# Reading a nanobody interface on a DUF4760 protein

The target is a DUF4760 domain-containing protein from Gammaproteobacteria, and the sequence used here may be just one domain of it. The site is a helical surface where hydrophobic side chains sit among charged ones. The binder is a nanobody, which meets that surface with its three CDR loops and some framework residues.

Target sequence: MEDALIGLAGLLIGILLNEYYRRSSRIEKYSSQVFEKRLEVYEGLMSEVKQAADIISDLVENPNIDVDKKKEIAFHAGLAVATYTDRHQFYLNEEISVHCTMVFIRTPDIFEETTNEQELKLFRMSTKETYEMIRSEAGIVELDSLFRSITKSSPGGELIEYYRKAKKAHARKA

Starting nanobody: QVQLVESGGGLVQPGRSLRLSCAASGYTFSTNVVAWYRQAPGKQRELVASISSFGSTDYADSVKGRFTISRDNGKNTVYLQMNSLKPEDTAVYYCNVYTPNYWGQGTQVTVSS

Folding the sequences together gives this model.
Amino acid sequence: MEDALIGLAGLLIGILLNEYYRRSSRIEKYSSQVFEKRLEVYEGLMSEVKQAADIISDLVENPNIDVDKKKEIAFHAGLAVATYTDRHQFYLNEEISVHCTMVFIRTPDIFEETTNEQELKLFRMSTKETYEMIRSEAGIVELDSLFRSITKSSPGGELIEYYRKAKKAHARKA
Amino acid sequence: QVQLVESGGGLVQPGRSLRLSCAASGYTFSTNVVAWYRQAPGKQRELVASISSFGSTDYADSVKGRFTISRDNGKNTVYLQMNSLKPEDTAVYYCNVYTPNYWGQGTQVTVSS
Repeated sequence: MEDALIGLAGLLIGILLNEYYRRSSRIEKYSSQVFEKRLEVYEGLMSEVKQAADIISDLVENPNIDVDKKKEIAFHAGLAVATYTDRHQFYLNEEISVHCTMVFIRTPDIFEETTNEQELKLFRMSTKETYEMIRSEAGIVELDSLFRSITKSSPGGELIEYYRKAKKAHARKA
Repeated sequence: QVQLVESGGGLVQPGRSLRLSCAASGYTFSTNVVAWYRQAPGKQRELVASISSFGSTDYADSVKGRFTISRDNGKNTVYLQMNSLKPEDTAVYYCNVYTPNYWGQGTQVTVSS
């Protein structure tokens, strides 16, 4: 009777440990997929900001577009960034999303009768800063993903040790 | 709400130095390009210096080598060190945060014998 009860307890513990690790692996996989998606979205944000900045640069270099039309196009370049951040807001840091949109709010002021070189300088500095912000945030997302993978892969250590001790005790009695 | 307060202006003789400070209160100074502008009587406001949150700087040609912009993120403050001051530097100096577009009230700098 005691040997049968010990054997049954060992089987139940093994079943519970197996189910625990299966669930932990699924949770860890879903968490990794979310962080991978976040990295992809940040790479897309970089591309969207660069494309909008390229439009502004093209407007500066184009003498064949009148000032009012340049201002309109510049405004819409900023809207493209805003649309991207709104579409992907679940994955993006809110402060970064707002910053990326706000960088383009002053861009119509670049386009006066002649190019406002002072506004253009500040825009270009702010754009470079924005690239660095996005790159830094993407790096933080990578570190958080790595940290969560490490911490989640450790939770079962004590349960594994308990199972091994129980299994050894059963084998000695046999 | 961001509030910007400039200080450090005054009357000085040519060749002397002043250090202007721009202290921000409110949130989100750490991610912004900050600029110093100046406006002399009867003239348009002009960009003097700018600094990014990562420390990149730019200067107007008229002040290169004489003025230095710096930032102390711990104090949420940006400085303009103005050396070898000339009468042409006489102006009201304004601090500006690029995004969103906030301005301080200005500090007077007068360089005169």

Every structure and binding effect described here is a prediction, not a measurement. Residues are numbered sequentially along each chain, not by an antibody scheme. Each variant is made from, and compared with, the best design so far, called the reference.

## Facing the target's Leu122 and Met125

Ser50Leu, in CDR2, sends computed binding sharply down. The small serine rests against the target's Met125, so leucine looks like a reasonable hydrophobic partner, yet the variant has no reliable bound position. Its shape or lack of polarity may suit the spot poorly.

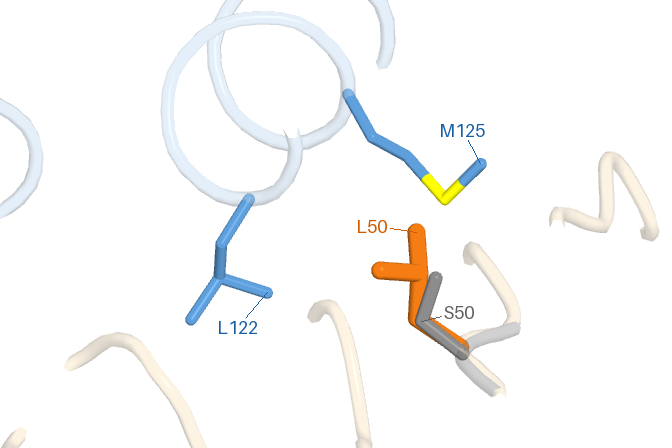
Ser50Leu near the target's Leu122 and Met125, with the old side chain in gray, the new one in orange and target residues in blue. The close-ups each come from a single predicted structure, whose polar contacts are dashed; the text counts only contacts that most of the models share.

Ala35Gln, in CDR1, is predicted to destabilize the complex severely. Alanine lies against the target's Leu122, and with glutamine the placement of the nanobody becomes uncertain. A long polar side chain may not fit where a methyl group did.

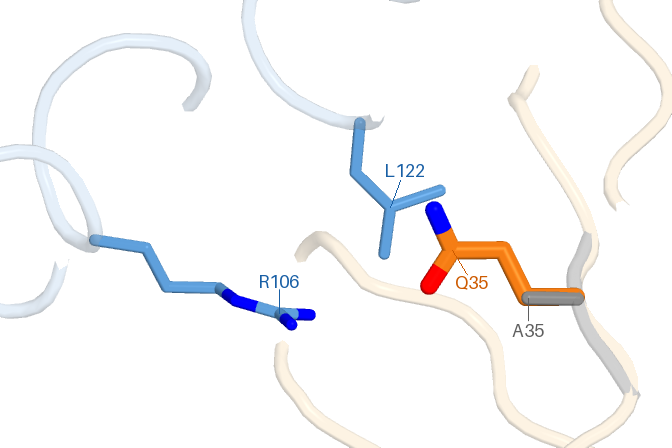
Ala35Gln, laid onto the earlier design's pose, with the target's Arg106 and Leu122.

## CDR2 and the target's glutamates

With Phe54Glu, computed binding stays about level. The phenylalanine lies across the target's Glu129, Glu132 and Met133, and its replacement puts a negative charge near both glutamates. Elsewhere, the nanobody's Thr99 gains a hydrogen bond to the target's Ser126, while its Ala35 leaves the target's Leu122. The expected repulsion may be offset, or softened by surrounding water.

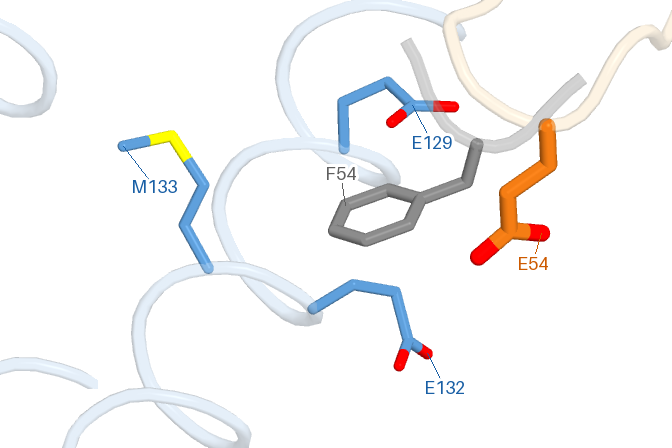
Phe54Glu with the target's Glu129, Glu132 and Met133.

Phe54Tyr also leaves computed binding essentially unchanged. Tyrosine keeps the contact with both target glutamates but drops the one with Met133. Position 54 appears tolerant, and the starting design remains the reference.

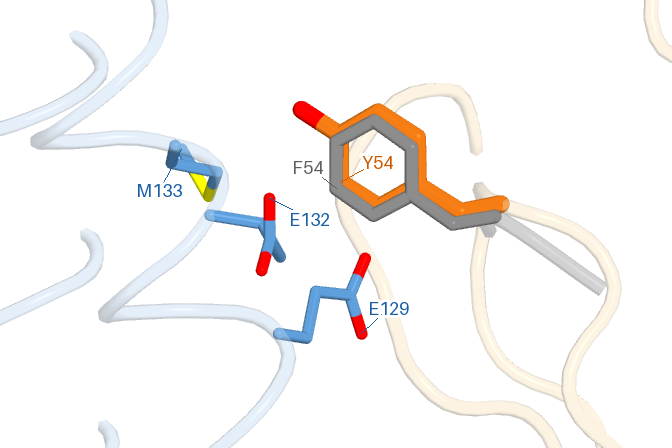
Phe54Tyr beside the target's Glu129, Glu132 and Met133.

## CDR3 and CDR1 along the target's helices

Thr99Val, in CDR3, is predicted to stabilize the complex. Threonine touches the target's Met102, whereas valine also reaches its His99 and Val103. The edit trades a hydroxyl for a methyl at almost the same size, which probably suits this largely nonpolar patch. The nanobody's Asn32 also gains a backbone hydrogen bond to the target's Glu129. Val99 is carried forward.

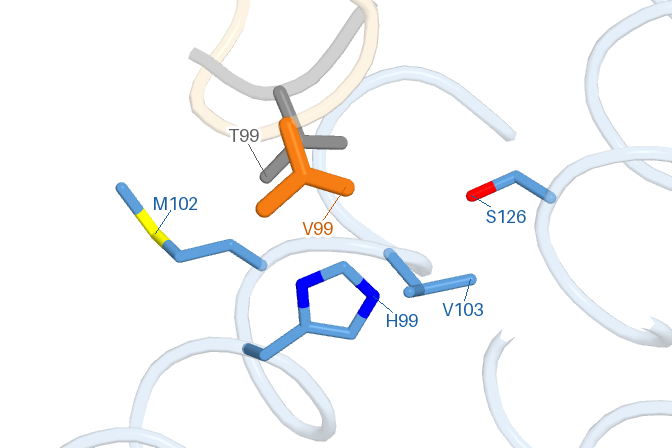
Thr99Val among the target's His99, Met102, Val103 and Ser126.

Computed binding goes up with Thr31His, in CDR1. In the reference, threonine only grazes the target's His99, Glu129 and Met133, while the larger histidine ring settles against Met133. That closer fit may explain the gain, though there are losses too. The nanobody's Val33 backbone and Tyr37 give up hydrogen bonds to the target's Glu129 and Glu119 respectively, and its Ala35 loses touch with Leu122. His31 joins the reference.

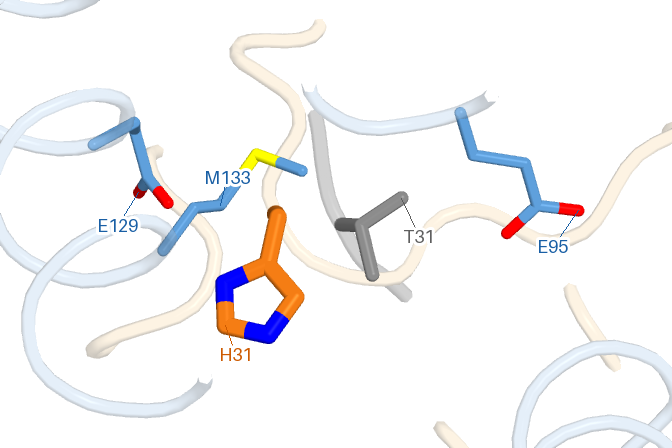
Thr31His with the target's Glu95, Glu129 and Met133.

Tyr98Leu, in CDR3, drives computed binding steeply down. Tyrosine spans the target's Val103, Arg106, Leu122, Phe123 and Ser126, but leucine retains only Leu122. A new contact between the nanobody's Phe54 and the target's Lys128 does not compensate. Hydrophobicity alone seems a poor substitute for the broad ring.

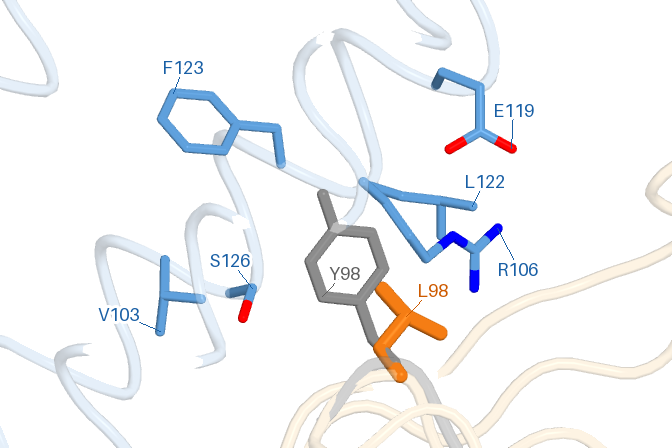
Tyr98Leu with the target's Val103, Arg106, Leu122, Phe123 and Ser126.

Pro100Gly, also in CDR3, is predicted to stabilize the complex, and becomes part of the reference. Proline leans on the target's Met102, whereas glycine forms a backbone-to-backbone hydrogen bond with it. Removing the proline ring frees an amide NH and loosens the loop, either of which could permit that bond. Farther away, the nanobody's Asp58 closes against the target's Lys121, and its Ser50 eases off Met125.

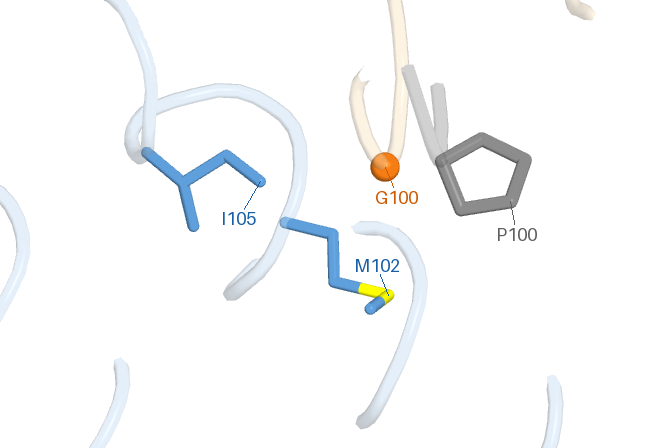
Pro100Gly next to the target's Met102 and Ile105.

## Around the target's Arg106 and Ser126

Computed binding goes down with Tyr98Val. Valine still touches the target's Arg106 and Leu122 but loses Val103, Phe123 and Ser126, and the nanobody's Leu47 also parts from Leu122. The short side chain probably leaves much of the ring's space empty.

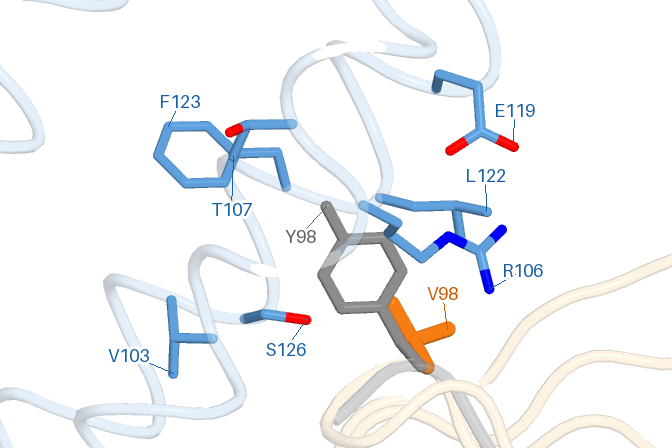
Tyr98Val with the target's Val103, Arg106, Leu122, Phe123 and Ser126.

Tyr98Phe is predicted to destabilize the complex as well. Phenylalanine keeps the ring and all of tyrosine's target partners except Val103. Since only the hydroxyl is removed, its reach or polarity seems to matter, although no specific hydrogen bond accounts for the difference.

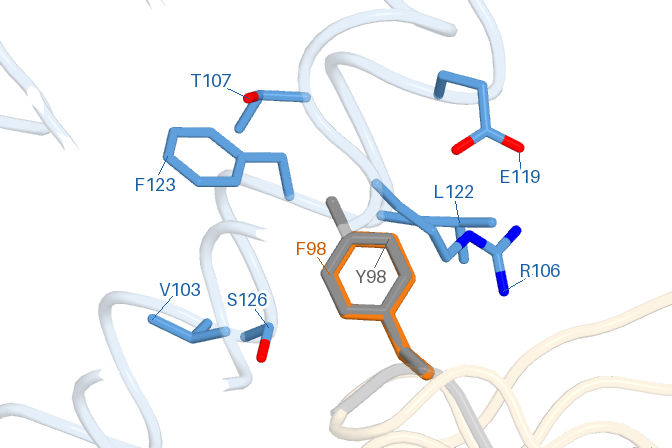
Tyr98Phe with the target's Val103, Arg106, Leu122, Phe123 and Ser126.

Ser52Thr, in CDR2, makes no clear difference to computed binding. Serine just brushes the target's Met125 and Glu129, and threonine makes firmer contact with Met125. The extra methyl seems to fit without adding much, so the reference keeps serine.

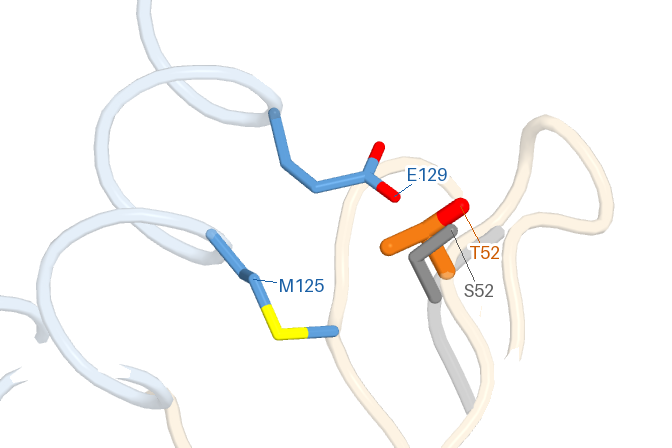
Ser52Thr near the target's Met125 and Glu129.

For Tyr98Gln, computed binding goes down by a wide margin. Glutamine touches the target's Leu122 and forms a hydrogen bond with Ser126, and the nanobody's Tyr37 gains another to the target's Glu119. But tyrosine's contacts with Val103, Arg106 and Phe123 are gone, and the new polar bonds apparently cannot replace them.

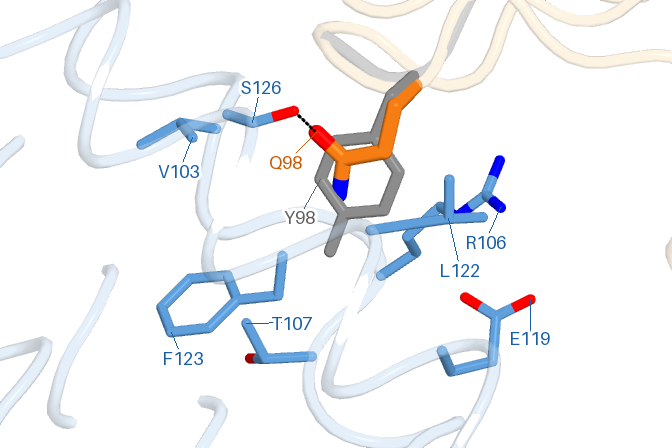
Tyr98Gln with the target's Val103, Arg106, Glu119, Leu122, Phe123 and Ser126.

Asn96Trp, in CDR3, is predicted to destabilize the complex. Asparagine forms a hydrogen bond with the target's Arg106, while tryptophan simply lies against Arg106 and Leu122. The nanobody also loses Tyr37's hydrogen bond to that arginine, Asn101's packing against it, and Gly100's backbone bond to the target's Met102. The bulky ring probably disturbs a polar network that extends beyond its own position.

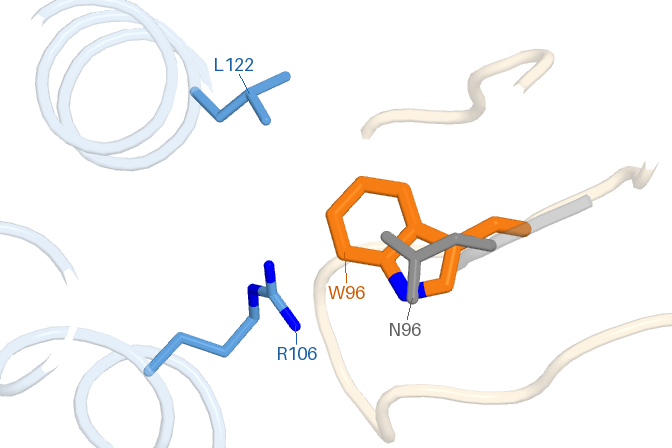
Asn96Trp beside the target's Arg106 and Leu122.

## The neighbors of the target's Leu122

With Ser50Asn, computed binding goes up. Serine now sits at the edge of contact with the target's Leu122 and Met125, and asparagine packs against Leu122. Meanwhile, packing is lost between the nanobody's Leu47 and the target's Leu122, between Asp58 and Lys121, and between Tyr98 and Val103, so the contacts explain the gain only partly. Leucine is similar in size and fared badly here in the starting design, which suggests that the flat, polar amide matters. Asn50 enters the reference.

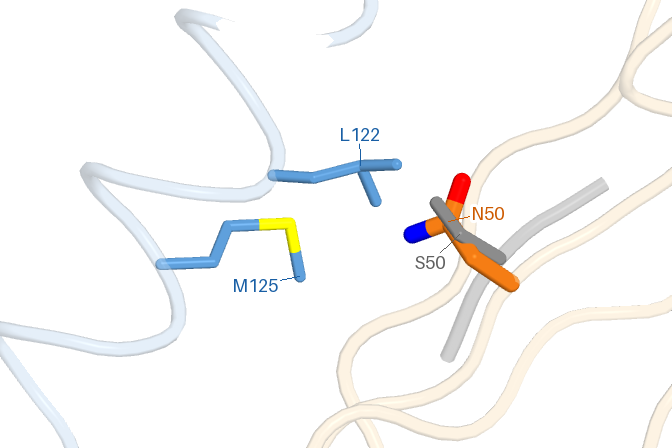
Ser50Asn with the target's Leu122 and Met125.

Tyr98Asp is predicted to destabilize the complex greatly. Tyrosine in this reference covers the target's Arg106, Leu122, Phe123 and Ser126, while the aspartate variant finds no dependable binding arrangement. Even with an arginine nearby, a short charged group is probably costly among these hydrophobic neighbors.

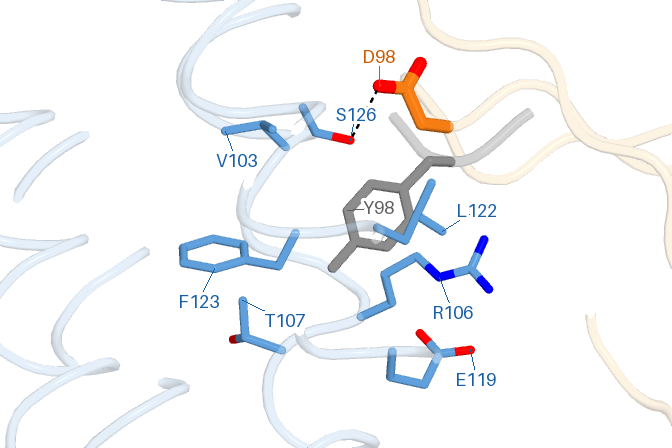
Tyr98Asp with the target's Arg106, Leu122, Phe123 and Ser126.

Tyr98Leu, now made on the updated reference, again takes computed binding far down. Leucine touches the target's Arg106 as well as Leu122 this time, but still misses Phe123 and Ser126. The contacts do not explain why its penalty is larger than valine's was.

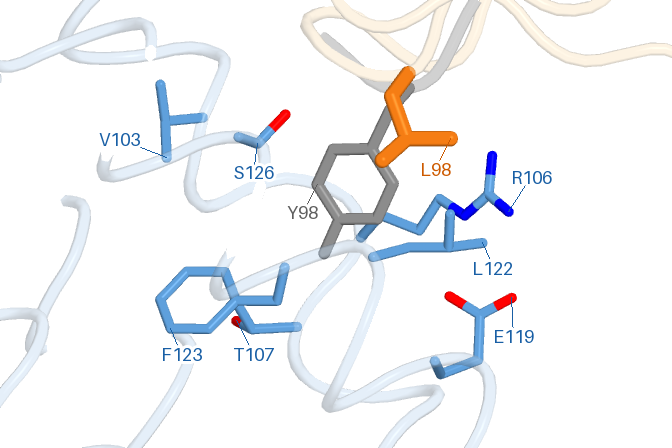
Tyr98Leu on the updated reference, with the target's Arg106, Leu122, Phe123 and Ser126.

## CDR1 between the target's His99 and Glu129

Computed binding goes down with Asn32Phe. The backbone hydrogen bond from position 32 to the target's Glu129 gives way to ring contact with its His99. The nanobody's His31 also loses a backbone bond to that histidine, although Asp58 regains packing against the target's Lys121. Because the lost bonds involve the backbone, the larger side chain probably shifts the loop.

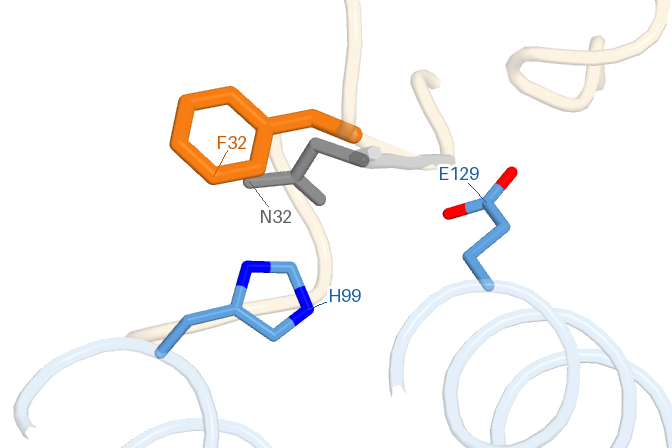
Asn32Phe with the target's His99 and Glu129.

## The whole interface

The best design combines Thr31His + Ser50Asn + Thr99Val + Pro100Gly. Its computed binding is far above that of the starting nanobody, and its interface is predicted with confidence.

Final nanobody: QVQLVESGGGLVQPGRSLRLSCAASGYTFSHNVVAWYRQAPGKQRELVANISSFGSTDYADSVKGRFTISRDNGKNTVYLQMNSLKPEDTAVYYCNVYVGNYWGQGTQVTVSS

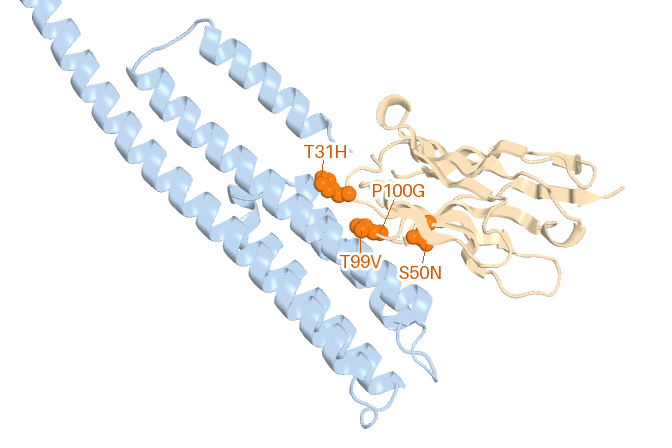
The whole final complex, with the target in pale blue, the nanobody in pale orange and the side chains that differ from the start as orange spheres.

## What this target wants from a binder

Above all, the predictions favor tyrosine at binder position 98, spread over the target's Arg106, Leu122, Phe123 and Ser126. Every replacement tried lowers computed binding, even phenylalanine. Next to it, they favor a compact hydrophobic valine at 99 against the target's His99, Met102 and Val103, and a glycine at 100 whose backbone can bond with Met102.

The modelled interface also rests on polar partners for the target's charges. The binder's Tyr37, Asn96 and Asn101 form hydrogen bonds with Arg106, its Asn32 backbone and Ser53 engage Glu129, and its Asp58 makes a salt bridge with Lys121. Of these, only positions 32 and 96 were varied. Modest increases in size are favored where contact is loose, with histidine at 31 against the target's Met133 and asparagine at 50 against its Leu122.

Binder positions 52 and 54 accept the substitutions tried with little predicted effect. The predictions argue against large aromatics at 32 and 96, glutamine at 35 and leucine at 50, and against giving up either the ring or the hydroxyl of Tyr98.